The target was a pyridoxamine 5'-phosphate oxidase N-terminal domain-containing protein from Bacillales.

Target sequence: MTDKQALEKKIIAVLEDNPYCSFGTVEGNQPKVRYMALFHDGLQLHLATSRKTHKVEELQSNPHVFLLAGYDGKWGREVLSIEGTAAVTSDDSLREKVWSKELKRWFSGPDDPDYVILDITPQRIELTSPDMDVQVWER

Starting nanobody (VHH), numbered sequentially along the chain: QVQLQESGGGLVQAGGSLRLSCAASGSISRLATITWYRQAPGKQREWVATMAPFGIINYASSVEGRFTLSRDNAKNTVYLQMNSLKPEDTAVYYCNLDFMVPEYWGQGTQVTVSS

Structure prediction before any mutation:
């Protein structure tokens, strides 16, 4: 197993333990952030949202994103800082994959016309350990 | 589902003050992002101020020093204190709540600043 593959496994383990993130977008020159539920398939990241949201409009203009996962207001946990790009998709297979019963609060089902996935491809991930050492993964 | 209702708009003379409220139908998570936007007739919606998770507040340069964003968690309400109002602040003001999957918008409240 390569050093990169070992780091990928560590990152995936942290993603599995942290089902939420701070999700950053850009509107013009203005950074925006909100808290979102975080899903993943390996290192590919997925966020569920409505096509009618302002954040979808932002991403259609600028696909560059930043995610922070693992920080809970205290140092003592592993934290992921993720730079990447997002595509807004209504792909049936991906919507089914991400679908969970929790999404019934907002959508009628995985076929809801407003239900979309933010499909996020990481370019650079920093894993910050509790002792503040940083490991860097790059695509 | 969360419902938002803006209030506190009205007609005010230039140099005056107004306090806008955005009342939520339920608790607002401290991890929610709350944003005020405004839109004048025939113009694009303009960002005014944002309260990001953990209470970080940013303002548009056109309002910085004049507007103050705050929240009262016991009342499920966010406030936009607007001082030293100018005619160019005339707009419908909207609050937006972004948390997890959806966004919620209020219906807007009209602010009119006369010269």
């Amino acid at each position: 197993m390569t050093d990169k593959q070992a780091l990928e496994k560590k990152i995936i383990a942290v993603l599995e333990d942290n089902p939420y993130c701070s999700f950053g977008t850009v509107e013009g020159n203005q950074p925006k952030v909100r808290y979102m539920a975080l899903f993943h398939d390996g290192l590919q990241l997925h966020l569920a949202t409505s096509r009618k949201t302002h954040k979808v409009e932002e991403l259609q203009s600028n696909p560059h994103v930043f995610l922070l996962a693992g920080y809970d207001g205290k140092w003592g946990r592993e934290v992921l800082s993720i730079e990447g790009t997002a595509a807004v998709t209504s792909d049936d297979s991906l919507r089914e994959k991400v679908w969970s019963k929790e999404l019934k609060r907002w959508f009628s089902g995985p076929d809801d016309p407003d239900y979309v996935i933010l499909d996020i491809t990481p370019q650079r991930i920093e894993l910050t350990s509790p002792d503040m050492d940083v490991q860097v993964w790059e695509r | 589902q969360v419902q938002l209702q803006e209030s506190g708009g009205g007609l005010v003379q230039a140099g005056g003050s107004l306090r806008l409220s955005c009342a939520a139908s339920g608790s607002i998570s401290r991890l929610a992002t709350i944003t005020w936007y405004r839109q004048a007739p025939g113009k694009q919606r303009e960002w005014v101020a944002t309260m990001a998770p953990f209470g970080i507040i940013n303002y548009a340069s056109s309002v910085e020093g004049r507007f103050t964003l705050s929240r009262d968690n016991a009342k499920n309400t966010v406030y936009l204190q607007m001082n030293s109002l100018k005619p160019e602040d005339t707009a419908v003001y909207y609050c937006n709540l972004d948390f997890m999957v959806p966004e919620y918008w209020g219906q807007g409240t009209q602010v009119t600043v006369s010269s």

Every structure and binding outcome here was predicted by computation, not measured.

The first variant combined P53→G in CDR2 with E103→I in CDR3, and computed binding went down. Binder E103 had lain against target T53, H54 and K55, hydrogen-bonding to the backbone of the latter two and forming a salt bridge with K55. Binder P53 had only grazed target V33 and Y35. Isoleucine cannot replace those polar bonds, and glycine may have loosened CDR2, but the variant gave no reliable complex to inspect.

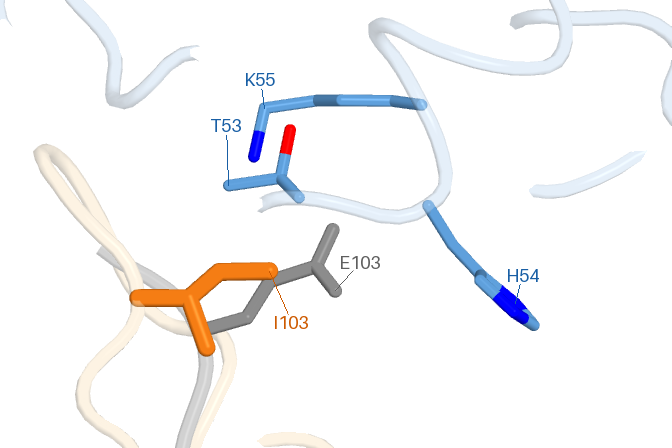
E103→I beside target T53, H54 and K55, with the old side chain gray, the new one orange and target residues blue. Only one of the repeated predictions is pictured each time, with dashes for its possible hydrogen bonds; some don't hold up in repeat predictions, and the text doesn't count them.

D98→S with V101→L, both in CDR3, lowered predicted affinity. In the parent, D98 formed salt bridges with target R34 and K55, while V101 nestled among target A48, T49, W106 and F107. Serine gave up the charge, and leucine may have crowded that pocket. Either could have been responsible.

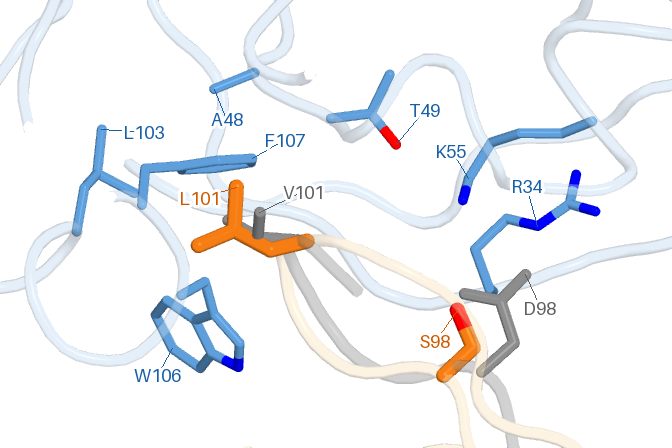
V101→L and D98→S among target R34, T49, K55, W106 and F107.

The CDR3 pair F99→W and M100→I was predicted to be deleterious. Binder F99 had rested on target Y35, and binder M100 had reached across target Y20, Y35, M36 and A37 while pairing its backbone with that of Y35. A β-branched isoleucine might follow this surface less well than flexible methionine, although the larger ring at 99 was also a suspect.

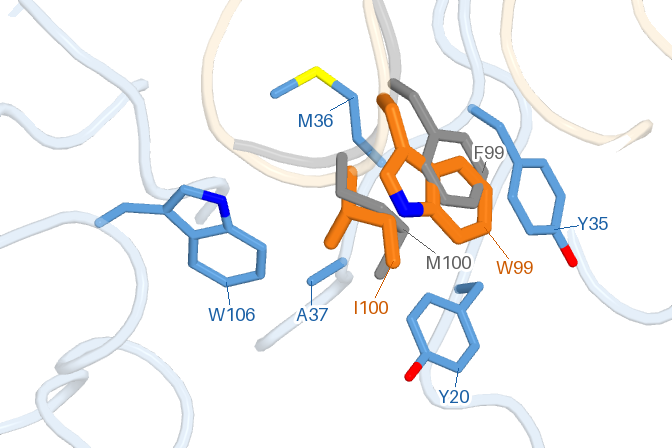
M100→I and F99→W near target Y20, Y35, M36 and A37.

With T33→D in CDR1 and E103→R, computed binding fell. Binder T33 had hydrogen-bonded to the backbone of target V33 and touched V33 and R34. Arginine at 103 reversed the charge that had paired with target K55, so repulsion was plausible, but the aspartate's share could not be separated out.

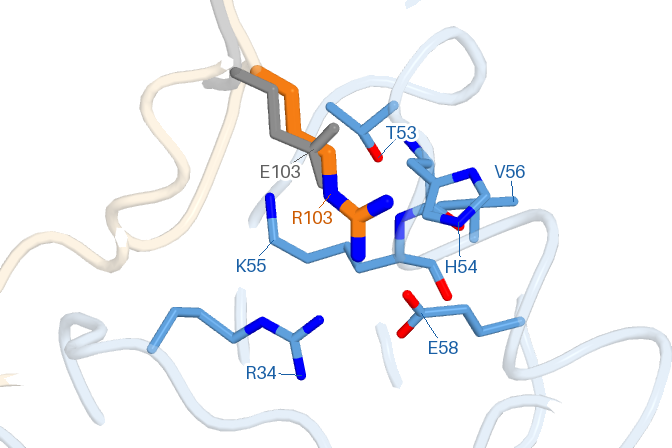
E103→R laid onto the parent's pose, near target T53, H54 and K55.

D98→E together with F99→I gave lower predicted affinity. Glutamate kept the negative charge, but its extra methylene may have misaligned the salt bridges to target R34 and K55. Isoleucine also removed the aromatic ring facing target Y35. No dependable binding mode emerged to distinguish these explanations.

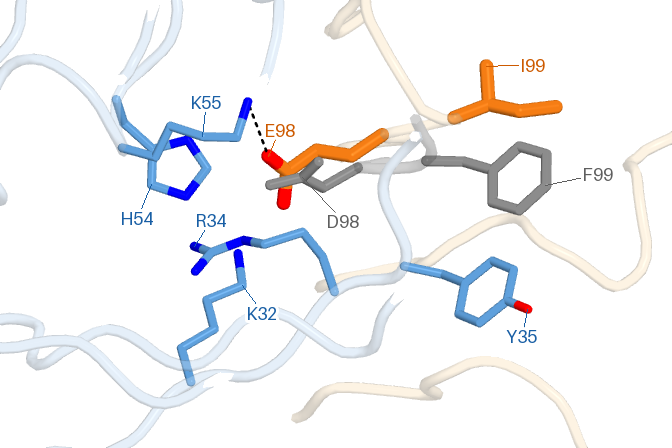
D98→E and F99→I beside target R34, Y35 and K55.

F99→R on its own was predicted to be deleterious. The parent's phenyl ring had leaned on target Y35, next to target R34. A flexible cation probably made a poorer partner for this aromatic, positively charged patch.

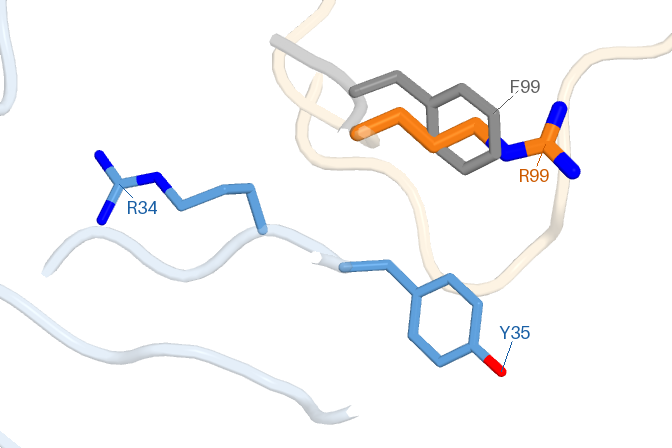
F99→R with target R34 and Y35.

F99→Y was predicted to be neutral. Tyrosine lay against target Y35 as phenylalanine had, suggesting that the ring mattered and the hydroxyl added little. The starting design remained the parent.

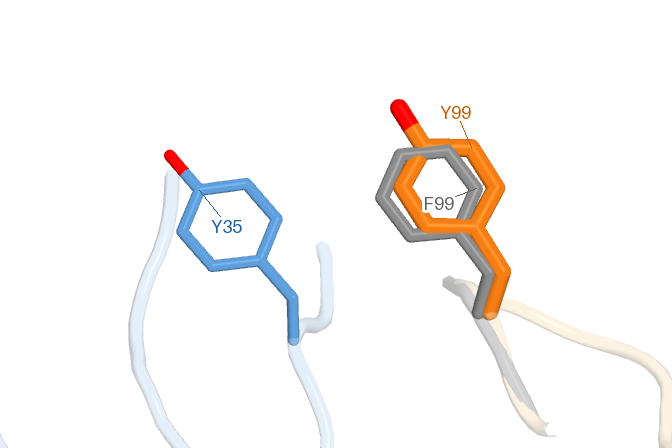
F99→Y next to target Y35.

T50→Y in CDR2 plus E103→D raised computed binding, and this variant became the parent. Binder T50 had made no consistent contact, whereas Y50 hydrogen-bonded to the backbone of target P31 and lay along target K32. The shorter D103 kept its contact with target T53 and its bond to the H54 backbone but lost the interactions with K55.

Elsewhere, binder W47 traded contact with target K32 for E27, and binder V101 traded packing against target T49 for L103. The new tyrosine contacts offered a plausible reason for the gain, though neither mutation was tried alone.

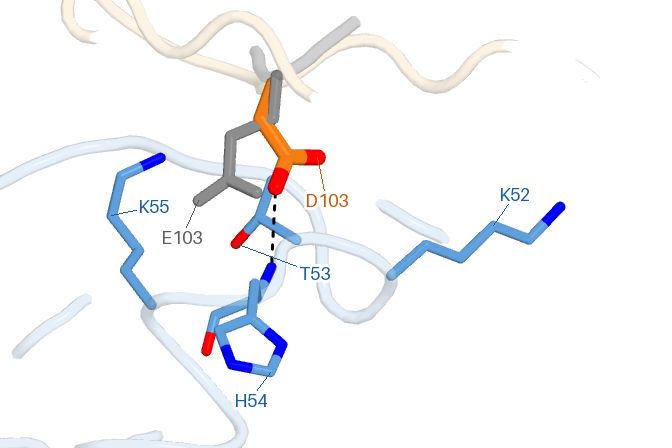
E103→D alongside target K52, T53, H54 and K55.

N58→W in CDR2 with D103→K sent computed binding sharply down. Binder N58 had only skimmed target Q30. Lysine at 103 could not accept a hydrogen bond from the target H54 backbone as aspartate could, and it would have brought positive charge toward target K55. The bulky tryptophan may have contributed too.

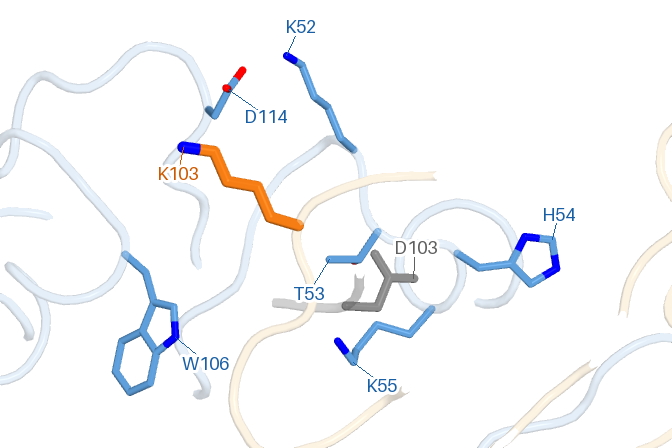
D103→K superimposed on the parent's pose, near target K52, T53, H54 and K55.

The single mutation D98→Y was predicted to be strongly deleterious. It replaced the carboxylate bridging target R34 and K55 with a large neutral ring, and no convincing complex remained. Along with the serine and glutamate variants, this suggested that the site favored a side chain both short and acidic.

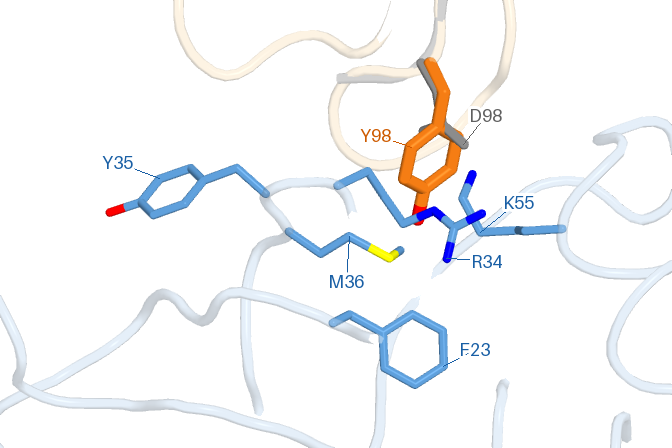
D98→Y laid onto the parent's pose, among target R34, Y35, M36 and K55.

For L31→V in CDR1 with D103→Y, predicted affinity was much lower. Binder L31 had touched target Y35, which the shorter valine might not reach. Tyrosine at 103 put bulk where a small acid had fitted against target T53 and H54. The loss could not be assigned to either alone.

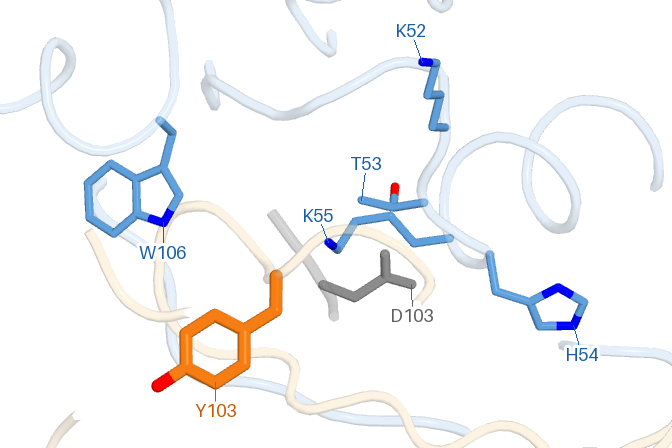
D103→Y near target T53, H54, K55 and W106.

T33→H and P53→T together lowered computed binding. In this parent, T33 bonded to the backbone of target V33 and touched target R34, while P53 sat against target V33. The imidazole may have fitted poorly, or losing proline may have reshaped CDR2, but the variant's placement was too uncertain to tell.

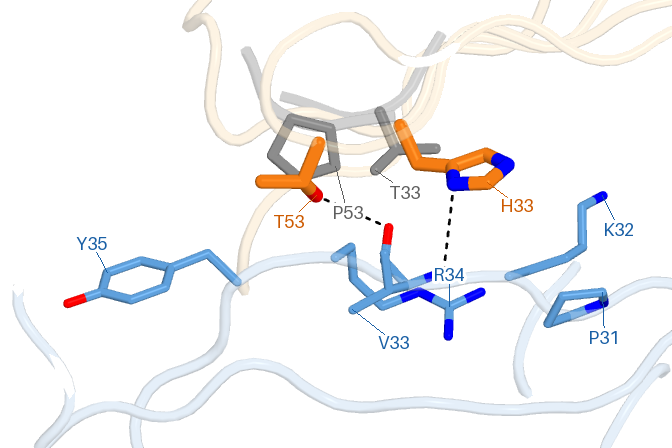
T33→H and P53→T along target P31 through Y35.

F99→Y with P102→Q in CDR3 was predicted to be beneficial, and both were carried forward. Q102 stayed against target W106, as proline had, while Y99 only brushed target Y35. A backbone hydrogen bond to target K55 passed from binder V101 to M100, and V101 shifted its packing from target L103 back to T49. Binder W47 regained target K32, and binder Y104 lost its hydrogen bond to target W106.

Because F99→Y had been neutral earlier, removing the proline may have let CDR3 settle more favorably. That earlier comparison used a different parent, however.

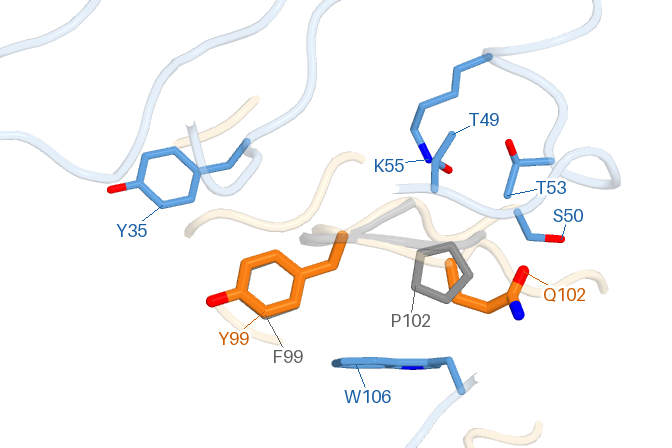
P102→Q and F99→Y with target Y35, T49, K55 and W106.

T33→I alone made predicted affinity much lower. Threonine had touched target V33 and R34 and hydrogen-bonded to the V33 backbone. Isoleucine is larger and has no polar group, so it probably suited this stretch of backbone and the neighboring charge poorly.

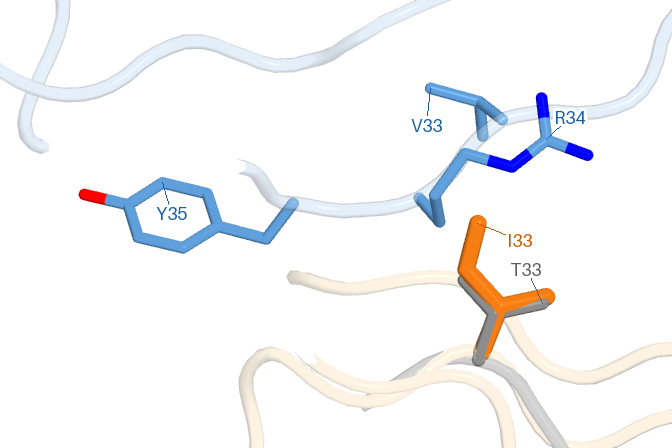
T33→I overlaid on the parent's pose, beside target V33, R34 and Y35.

With F54→Y in CDR2, computed binding went up, making this the new parent. Phenylalanine had had no lasting contact with the target, and tyrosine made only a glancing one with target D72. A hydroxyl can suit a nearby carboxylate, but so faint a contact did not really explain the gain.

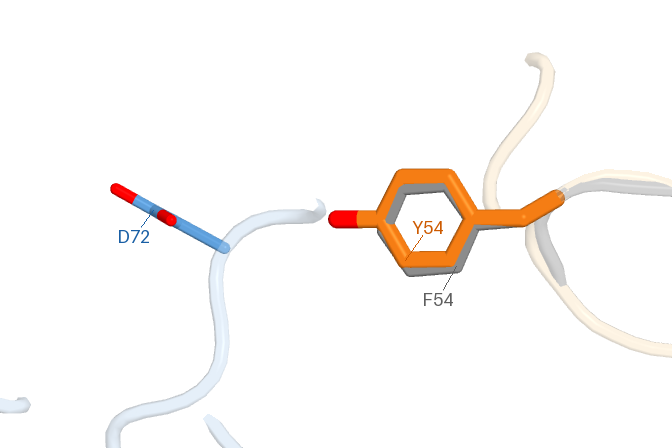
F54→Y and target D72.

T33→K combined with N58→F gave higher predicted affinity, and both were kept. K33 lost threonine's bond to the target V33 backbone and lay against target K32 and R34, despite the like charge of R34. F58 just reached target Q30. Meanwhile, binder Y50 picked up a bond to the target V33 backbone, binder Y104 recovered its bond to target W106, and binder Y37 lost its bond to target K32.

Y50 may have taken over threonine's role, with lysine's flexible chain fitting where branched isoleucine had not. Neither mutation could be credited separately.

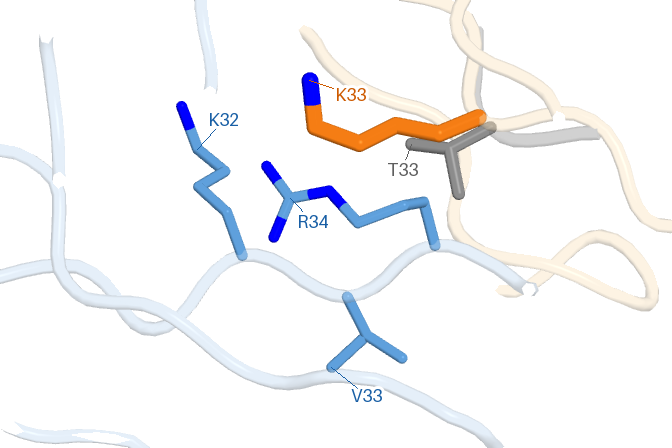
T33→K beside target K32, V33 and R34.

M100→V with V101→Q was predicted to be strongly deleterious. V100 kept the backbone pairing with target Y35 and touched target W106, but lost methionine's packing across target Y20, Y35, M36 and A37. Q101 kept the backbone bond to target T49, lost the one to S50, and placed a polar amide among target A48, L103, W106 and F107. Binder Y37 also stopped packing against target E27, and binder Y104 lost its bond to W106. Poorer hydrophobic packing at either mutated position was a likely cause.

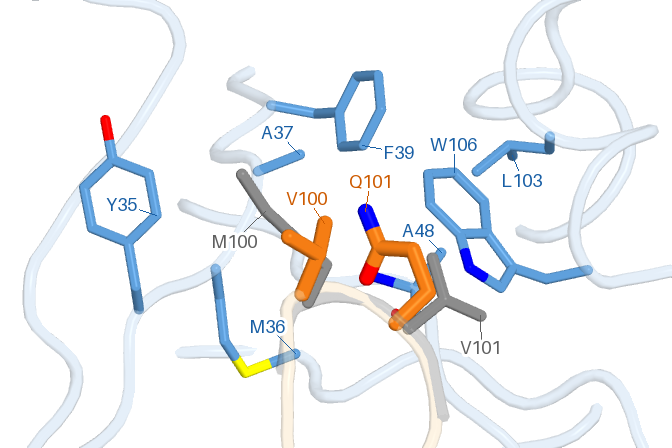
V101→Q and M100→V among target Y35, M36, A37, A48, L103 and W106.

The best design overall therefore carried T33→K, T50→Y, F54→Y, N58→F, F99→Y, P102→Q and E103→D. Its predicted affinity was much higher than that of the start, and its interface was modelled with confidence.

Final sequence: QVQLQESGGGLVQAGGSLRLSCAASGSISRLAKITWYRQAPGKQREWVAYMAPYGIIFYASSVEGRFTLSRDNAKNTVYLQMNSLKPEDTAVYYCNLDYMVQDYWGQGTQVTVSS

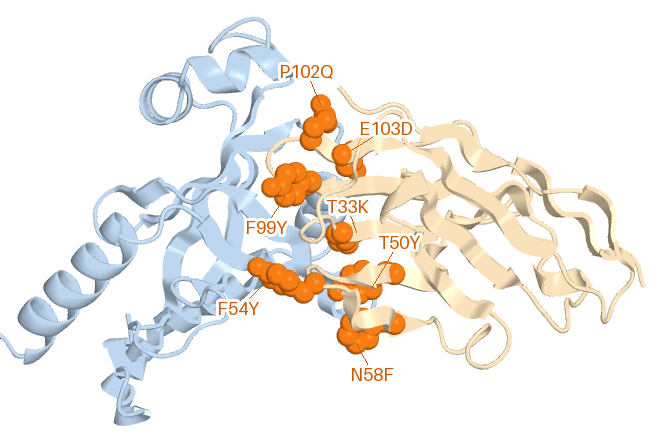
The whole final complex, with the target pale blue, the binder pale orange and side chains that differ from the start as orange spheres.

For this target, the predictions favored a CDR3 with a hydrophobic center flanked by acids. Binder M100 spread over target Y20 and Y35 through A37, and binder V101 sat against target W106 and F107, with backbone hydrogen bonds anchoring both. Aspartate at 98 met target R34 and K55, and an acid at 103 met the target H54 backbone. An aromatic ring at 99 and leucine at 31 covered target Y35, while glutamine at 102 and tyrosine at 104 engaged target W106.

Outside CDR3, the favored design had tyrosine at 50 bonding to the backbone of target P31 and V33, tyrosine at 54, and lysine at 33 alongside phenylalanine at 58. Framework Y37, R45, W47 and W105 also made contacts but were never varied. The predictions argued most directly against tyrosine at 98, arginine at 99 and isoleucine at 33. On the weaker evidence of paired mutations, they also disfavored basic or hydrophobic residues at 103, β-branched residues at 100, and larger side chains at 101.